User: The target is a DUF995 domain-containing protein from Alphaproteobacteria.

Target sequence: MTIGKHLRGCALGAALLPGAVSAQTIITPEAFLDAAVGKTLTFYEIRSGGLVGTEQFLNRSVSVWREEGQGCVYGQITTPNGQICFLYDNDPDGIPVCWWPFLHEGRLMVRLASFAEGEIQEVRTMTERGLNCPGAPLS

Starting nanobody, numbered sequentially along the chain: QLQLVESGGGLVQAGGSMRLSCAASGSIIFILMGWHRQAPGKQRELVAAIFHLSAEYDDSVKGRFTISRDNTKNTVYLQMNSLKVEDTAVYYCARIYPSDPYTAHYWGQGTQVTVSS

Co-folded model of the target and the binder:
């Protein structure tokens, strides 16, 4: 089973564990935020290896996100049921996007909570520089 | 609510290909999008869903259909290859619920796809 440990009560499919693959270590949203707050994190999609975007964690409740070629978007952070959820200001319907945080080989990772085989993103850099977004503090 | 406008439907012979487009009126960056279809006399059903680069497909279209998106154009695509007569339906672009990907939150007006033998 490839990571069937969702807190949404999905029936567990067994994580597929080829014996050489290191285990994914589920972490709490609090542990994720302990690492992320005060930092700006780059997120890469693991299948394509492509940059998804960059998120500055202003505090435990507020982030700002930017994709290449796009403007900044502020997000409200909540941590329900072991997930880290982001409600972005540009969402016309007020629907958050939620992720399962985990570690793989010491790398900070998130898995999209919506699909059984949800997208995985890897944090590749963490810096203390801000995104220089309008209305955000300079770091 | 986003405005969703489907295009690209029409008449095609079985075995052929067609690409549908769905233009959204705003950012789809953090939005779970999908294509649903409704054949005559049938319930609307999910065909494919996408969030960023992750996609899921109904079993009846796996290997023949590809969903994709263009972040800079706020557009979702459905590439349909090896079309069959049973693919004939109205295809709807939809925003779907994150907790229930089989249920659309809302959808566009639809575009007709007709596959002739």
């Amino acid at each position: 089973m490839t990571i069937g440990k969702h807190l949404r009560g999905c029936a567990l499919g067994a994580a597929l564990l080829p014996g050489a693959v290191s285990a994914q270590t589920i972490i709490t949203p609090e542990a994720f935020l302990d690492a992320a707050v005060g930092k700006t994190l780059t997120f890469y999609e693991i299948r394509s290896g492509g940059l998804v975007g960059t998120e500055q964690f202003l505090n435990r409740s507020v982030s700002v996100w930017r994709e290449e070629g796009q403007g900044c978007v502020y997000g409200q952070i909540t941590t329900p049921n072991g997930q880290i959820c982001f409600l972005y200001d540009n969402d016309p319907d007020g629907i958050p996007v939620c992720w399962w945080p985990f570690l793989h080989e010491g790398r900070l990772m998130v898995r999209l909570a919506s699909f059984a085989e949800g997208e995985i993103q890897e944090v590749r850099t963490m810096t203390e520089r801000g995104l220089n977004c309008p209305g955000a503090p300079l770091s | 609510q986003l405005q969703l406008v489907e295009s690209g439907g029409g008449l095609v012979q079985a075995g052929g290909s067609m690409r549908l487009s769905c233009a959204a009126s705003g950012s789809i960056i953090f939005i779970l999008m999908g294509w649903h279809r409704q054949a005559p006399g049938k319930q609307r059903e999910l065909v494919a869903a996408i969030f960023h680069l992750s996609a899921e497909y109904d079993d009846s279209v796996k290997g023949r259909f590809t969903i994709s998106r263009d972040n800079t154009k706020n557009t979702v695509y459905l590439q349909m290859n090896s079309l069959k007569v049973e693919d004939t339906a109205v295809y709807y672009c939809a925003r779907i619920y994150p907790s229930d990907p089989y249920t659309a939150h809302y959808w566009g007006q639809g575009t007709q796809v007709t596959v002739s033998s």

All structures and binding changes here are computational predictions rather than observations.

Would the nanobody variant with I29->L and P98->I bind the target better or worse than the starting design?

Reply: Far worse, by prediction. In the starting binder, I29 in CDR1 rests against target E67, and P98 in CDR3 against target I95. The variant has no reliable pose, so its contacts are unknown. Losing proline may loosen CDR3, but neither replacement is tested alone. The starting design remains the running best.

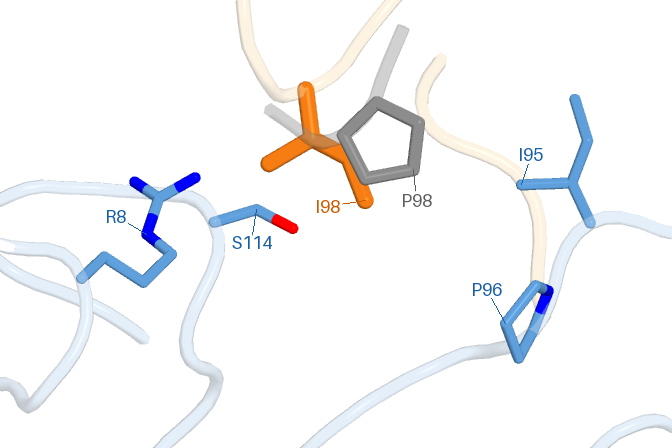
P98->I laid onto the earlier pose, with the old side chain gray, the new one orange and target R8, I95, P96 and S114 blue. Dashes in these pictures mark polar contacts in a single prediction; the discussion ignores those that don't recur across predictions.

User: What do R95->D and S99->D do to the strength of the complex?

Reply: They are predicted to weaken it greatly. Binder R95 in CDR3 forms salt bridges with target D91 and D93 and touches I95, while binder S99 only grazes target R8. The variant cannot be placed with confidence. Aspartate at 95 plausibly turns attraction into repulsion, though S99->D may contribute. Neither is kept.

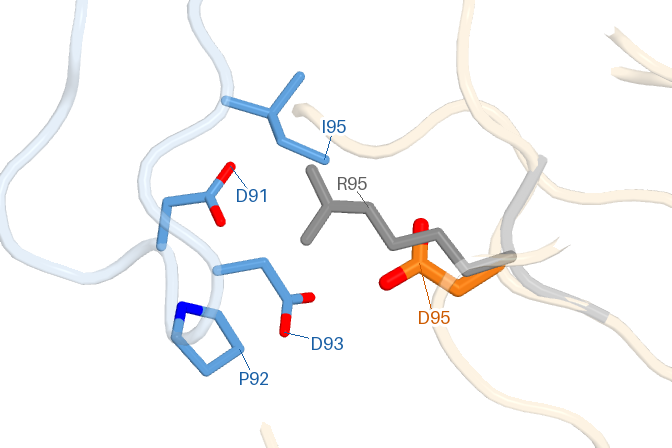
R95->D laid onto the earlier pose, beside target D91, P92, D93 and I95.

User: Would I50->L strengthen how the binder grips the target?

Reply: No, the modelled grip is far weaker. Binder I50 in CDR2 makes only glancing contact with target F115, and the leucine variant has no dependable pose. So faint a contact does not explain the loss, although different branching might disturb the shape of CDR2. I50 stays.

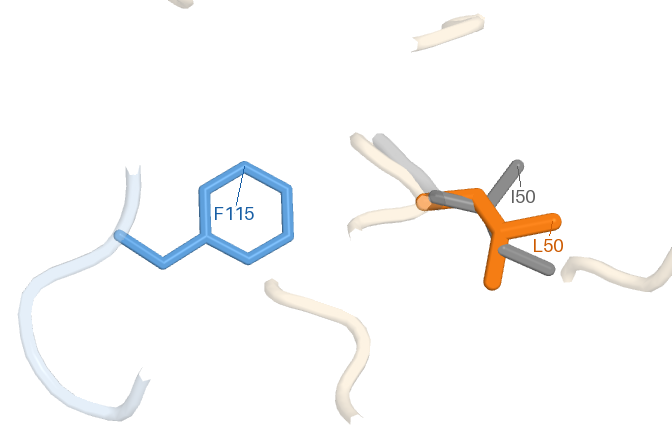
I50->L overlaid on the earlier pose, near target F115.

User: Would the S99->R variant bind better or worse than the running best?

Reply: Much worse, according to the prediction. Binder S99 just brushes target R8, and with arginine no trustworthy pose emerges. A long, positive side chain near another arginine could cause repulsion or crowding, but that is an inference. Serine is retained.

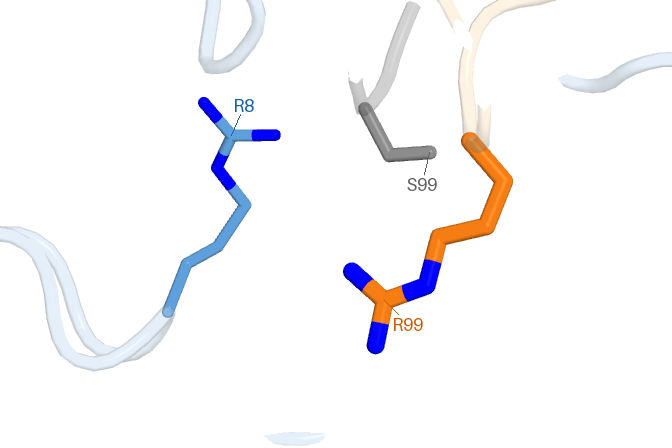
S99->R overlaid on the earlier pose, near target R8.

User: What does F30->V do to the strength of the complex?

Reply: It strengthens the predicted complex greatly, and this variant becomes the running best. Binder F30 in CDR1 lies against target W65, Y88 and V97. Valine keeps W65 and Y88, and the pose shifts. Binder S27 now meets target N90, while binder I29 reaches target Q70 and hydrogen-bonds through its backbone to N90. Binder L32, A49 and S54 all leave target F115. The smaller side chain seems to let CDR1 settle against the target's loops.

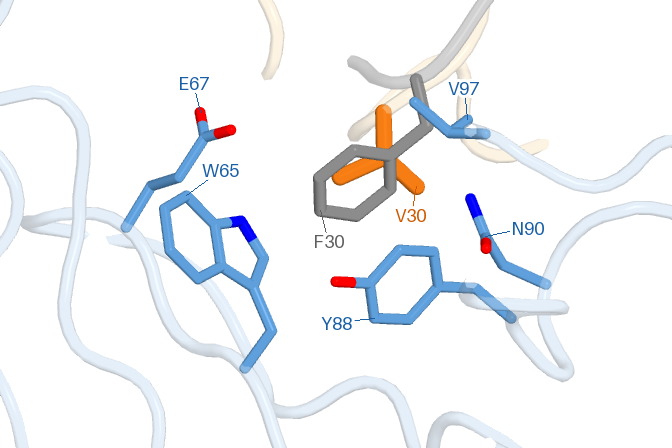
F30->V among target W65, E67, Y88, N90 and V97.

User: Would F51->N tighten the binder's grip?

Reply: No, it is expected to weaken it severely. Binder F51 in CDR2 sits against V97, W99 and L112, a hydrophobic patch on the target's strands. The asparagine variant yields no reliable pose. A small polar amide probably cannot cover that patch as the aromatic ring does, and F51 stays.

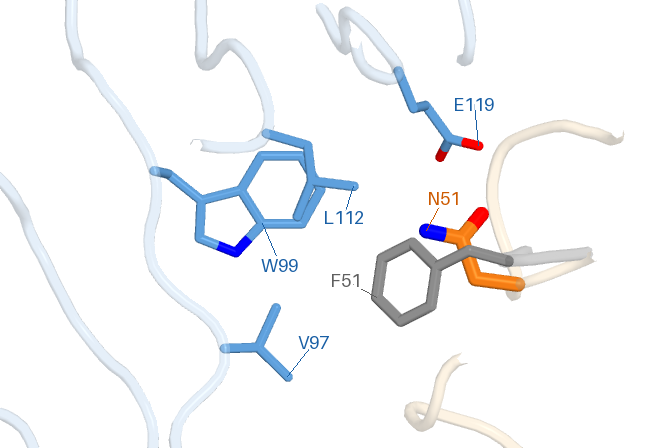
F51->N laid onto the earlier pose, with target V97, W99, L112 and E119.

User: Would a variant with V30->F and E56->K bind better or worse than the running best?

Reply: Worse, in the model. Phenylalanine at binder position 30 adds target V73 to valine's contacts with W65 and Y88. In CDR2, binder E56 only skims target A116 and E117, whereas lysine leans on F115. Binder L32 and A49 return to target F115, and the CDR1 contacts with target N90 and Q70 disappear. This looks like a reversal of the earlier shift, although lysine's share cannot be separated. The running best keeps V30 and E56.

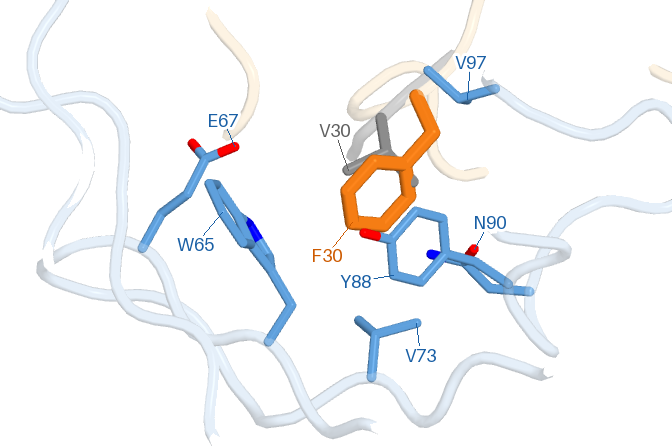
V30->F among target W65, E67, V73, Y88, N90 and V97.

User: What do E56->L and Y106->I do to the strength of the complex?

Reply: Nothing notable is predicted. Binder L56 rests on target F115, where glutamate only skims A116 and E117. In CDR3, isoleucine loses the hydrogen bond from binder Y106 to target D93 and hardly reaches that residue. Elsewhere, the backbones of binder L2 and P98 gain hydrogen bonds to target D93 and S114 respectively, while binder I31 leaves target D91. Gains and losses may cancel, and neither replacement is carried forward.

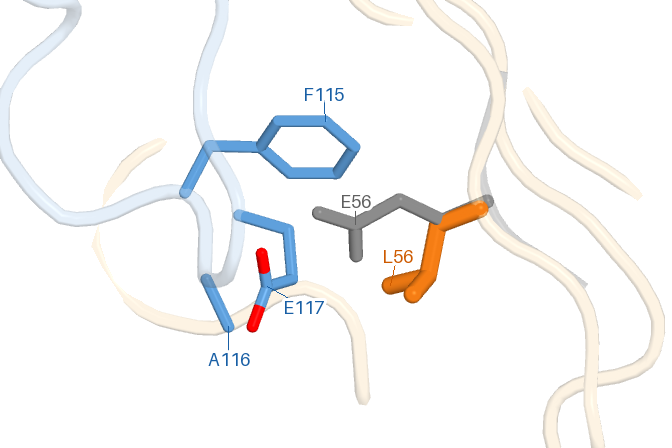
E56->L beside target F115, A116 and E117.

User: Would V30->N with I96->L strengthen the binder's hold on the target?

Reply: Yes, computed binding is stronger, and both replacements enter the running best. Binder N30 keeps valine's contact with target Y88 but loses W65. Position 96 in CDR3 has no lasting target contact before or after. Binder H52 in CDR2 leaves target W65 and trades its hydrogen bond to E67 for bonds to E119 and Q121. A compact amide may suit a site where aromatic rings border polar residues, but L96 could also help indirectly, so the gain belongs to the pair.

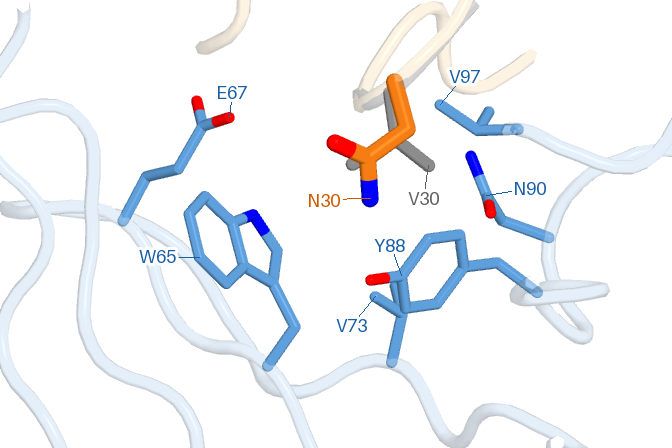
V30->N among target W65, E67, V73, Y88, N90 and V97.

User: Would the T103->E variant bind better or worse than the running best?

Reply: Neither, as predicted binding is about the same. Binder position 103 in CDR3 makes no consistent target contact as threonine or glutamate, so the added charge probably has no partner. Binder H52 loses contact with target W99 at no evident cost. T103 stays.

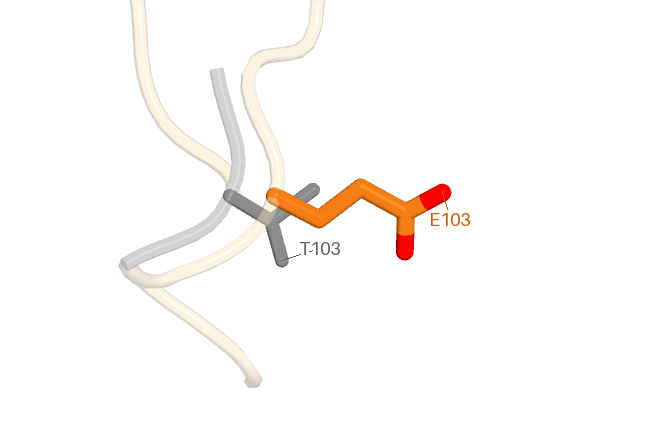
T103->E, with no target residue close enough to be drawn.

User: What does N30->L do to the strength of the complex?

Reply: It weakens the modelled complex sharply. Binder N30 touches target Y88, and leucine adds W65 and V73. However, binder S27 leaves target N90, and binder H52 gives up target W99 and its hydrogen bond to E119, returning to W65 and E67. Binder E56 also meets target F115. As with phenylalanine, a bulkier hydrophobic side chain here seems to gain local packing at the expense of the surrounding fit. N30 is retained.

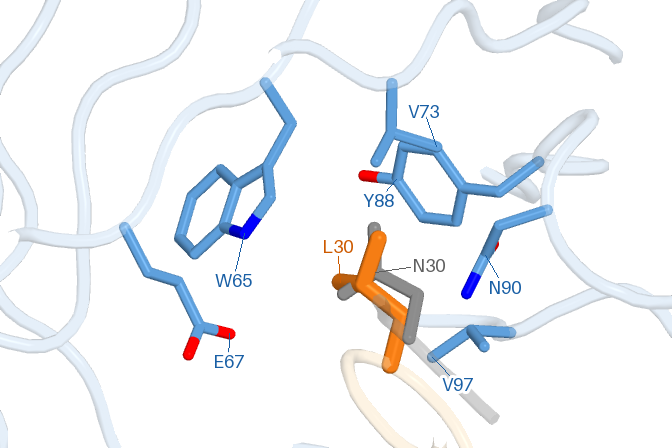
N30->L among target W65, E67, V73, Y88, N90 and V97.

User: Would S27->F with R95->S strengthen the grip?

Reply: No, the predicted grip weakens. Binder S27 in CDR1 touches and hydrogen-bonds to target N90, and phenylalanine still does both, bonding through its backbone. Serine at binder position 95 loses the salt bridges to target D91 and D93 and the contact with I95. Binder H105 and Y106 gain hydrogen bonds to that acidic loop, but binder L2, H52 and H105 lose packing against target P92, W99 and D93 respectively. The missing positive charge is a likely cause, though it is not isolated. Both replacements are dropped.

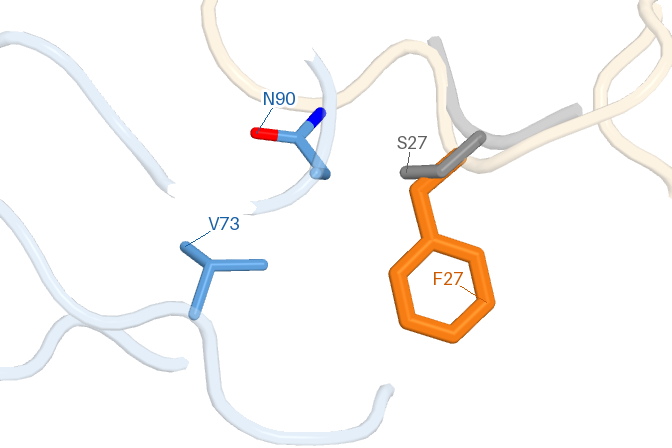
S27->F beside target V73 and N90.

User: Would the S99->E variant bind better or worse than the running best?

Reply: About the same, by prediction. Binder S99 now lies at the fringe of target S114 and F115, and glutamate only grazes S114. With so little contact, a negative charge appears tolerable in this pose. The running best is unchanged.

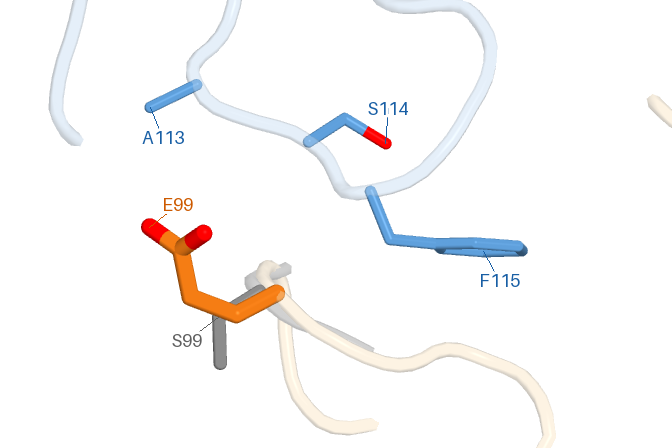
S99->E near target A113, S114 and F115.

User: What does H105->V do to the strength of the complex?

Reply: It is predicted to strengthen it, making this variant the running best. Binder H105 in CDR3 touches target D93 and I95, while valine touches only I95. Binder D100 and P101 gain contacts with target F115 and A116 respectively, and binder H52 loses target W99. A compact nonpolar side chain suits isoleucine as a partner, and may let the rest of CDR3 lie closer to the target.

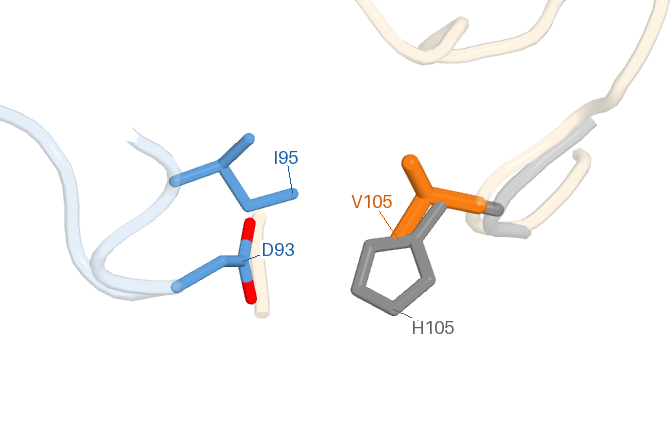
H105->V beside target D93 and I95.

User: Would S99->Q strengthen how the binder grips the target?

Reply: No, expected binding stays roughly where it is. The backbone of binder S99 now hydrogen-bonds to the backbone of target F115, and glutamine preserves that bond, which may be why the side chain matters little here. Binder H52 loses its hydrogen bonds to target E119 and Q121 without a clear penalty, suggesting they are not decisive. S99 stays.

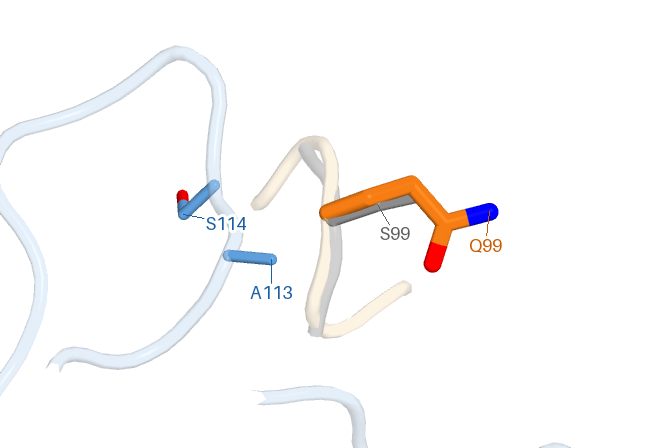
S99->Q near target A113 and S114.

User: Which design ranks best overall, and what does this target want from a binder?

Reply: The best carries F30->N, I96->L and H105->V relative to the start. It is predicted to bind far better than the starting design, and its interface is modelled with confidence.

Final sequence: QLQLVESGGGLVQAGGSMRLSCAASGSIINILMGWHRQAPGKQRELVAAIFHLSAEYDDSVKGRFTISRDNTKNTVYLQMNSLKVEDTAVYYCARLYPSDPYTAVYWGQGTQVTVSS

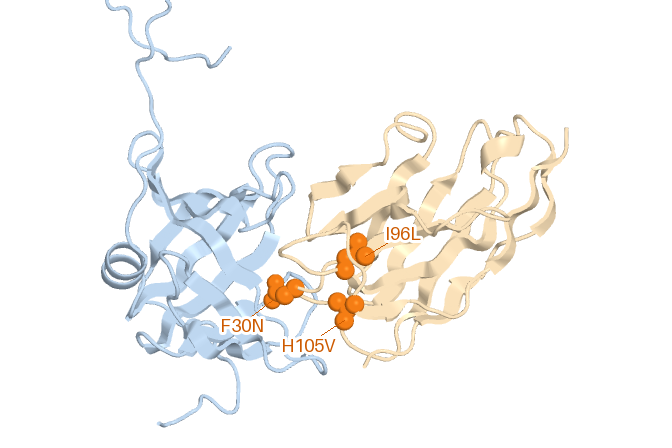
The whole final complex, with the target pale blue, the binder pale orange and the side chains that differ from the start as orange spheres.

In CDR1, the predictions favor a compact side chain at binder position 30, against target W65 and Y88, with binder S27 and I29 reaching target N90. Valine does well, and asparagine, introduced together with L96, does better.

In CDR2, they favor keeping I50 and the aromatic F51, which covers target V97, W99 and L112. Binder H52, L53 and S54 add hydrogen bonds to target E119.

In CDR3, they favor a positive R95 facing target D91 and D93, and a small hydrophobic V105 joining binder Y97 and P98 around target I95. The evidence for R95 and P98 comes only from paired replacements.

The predictions disfavor phenylalanine or leucine at binder position 30, leucine at 50, asparagine at 51 and variants that remove the positive charge at 95. Arginine at 99 fares badly in the starting design, while glutamate or glutamine there makes little difference in later ones.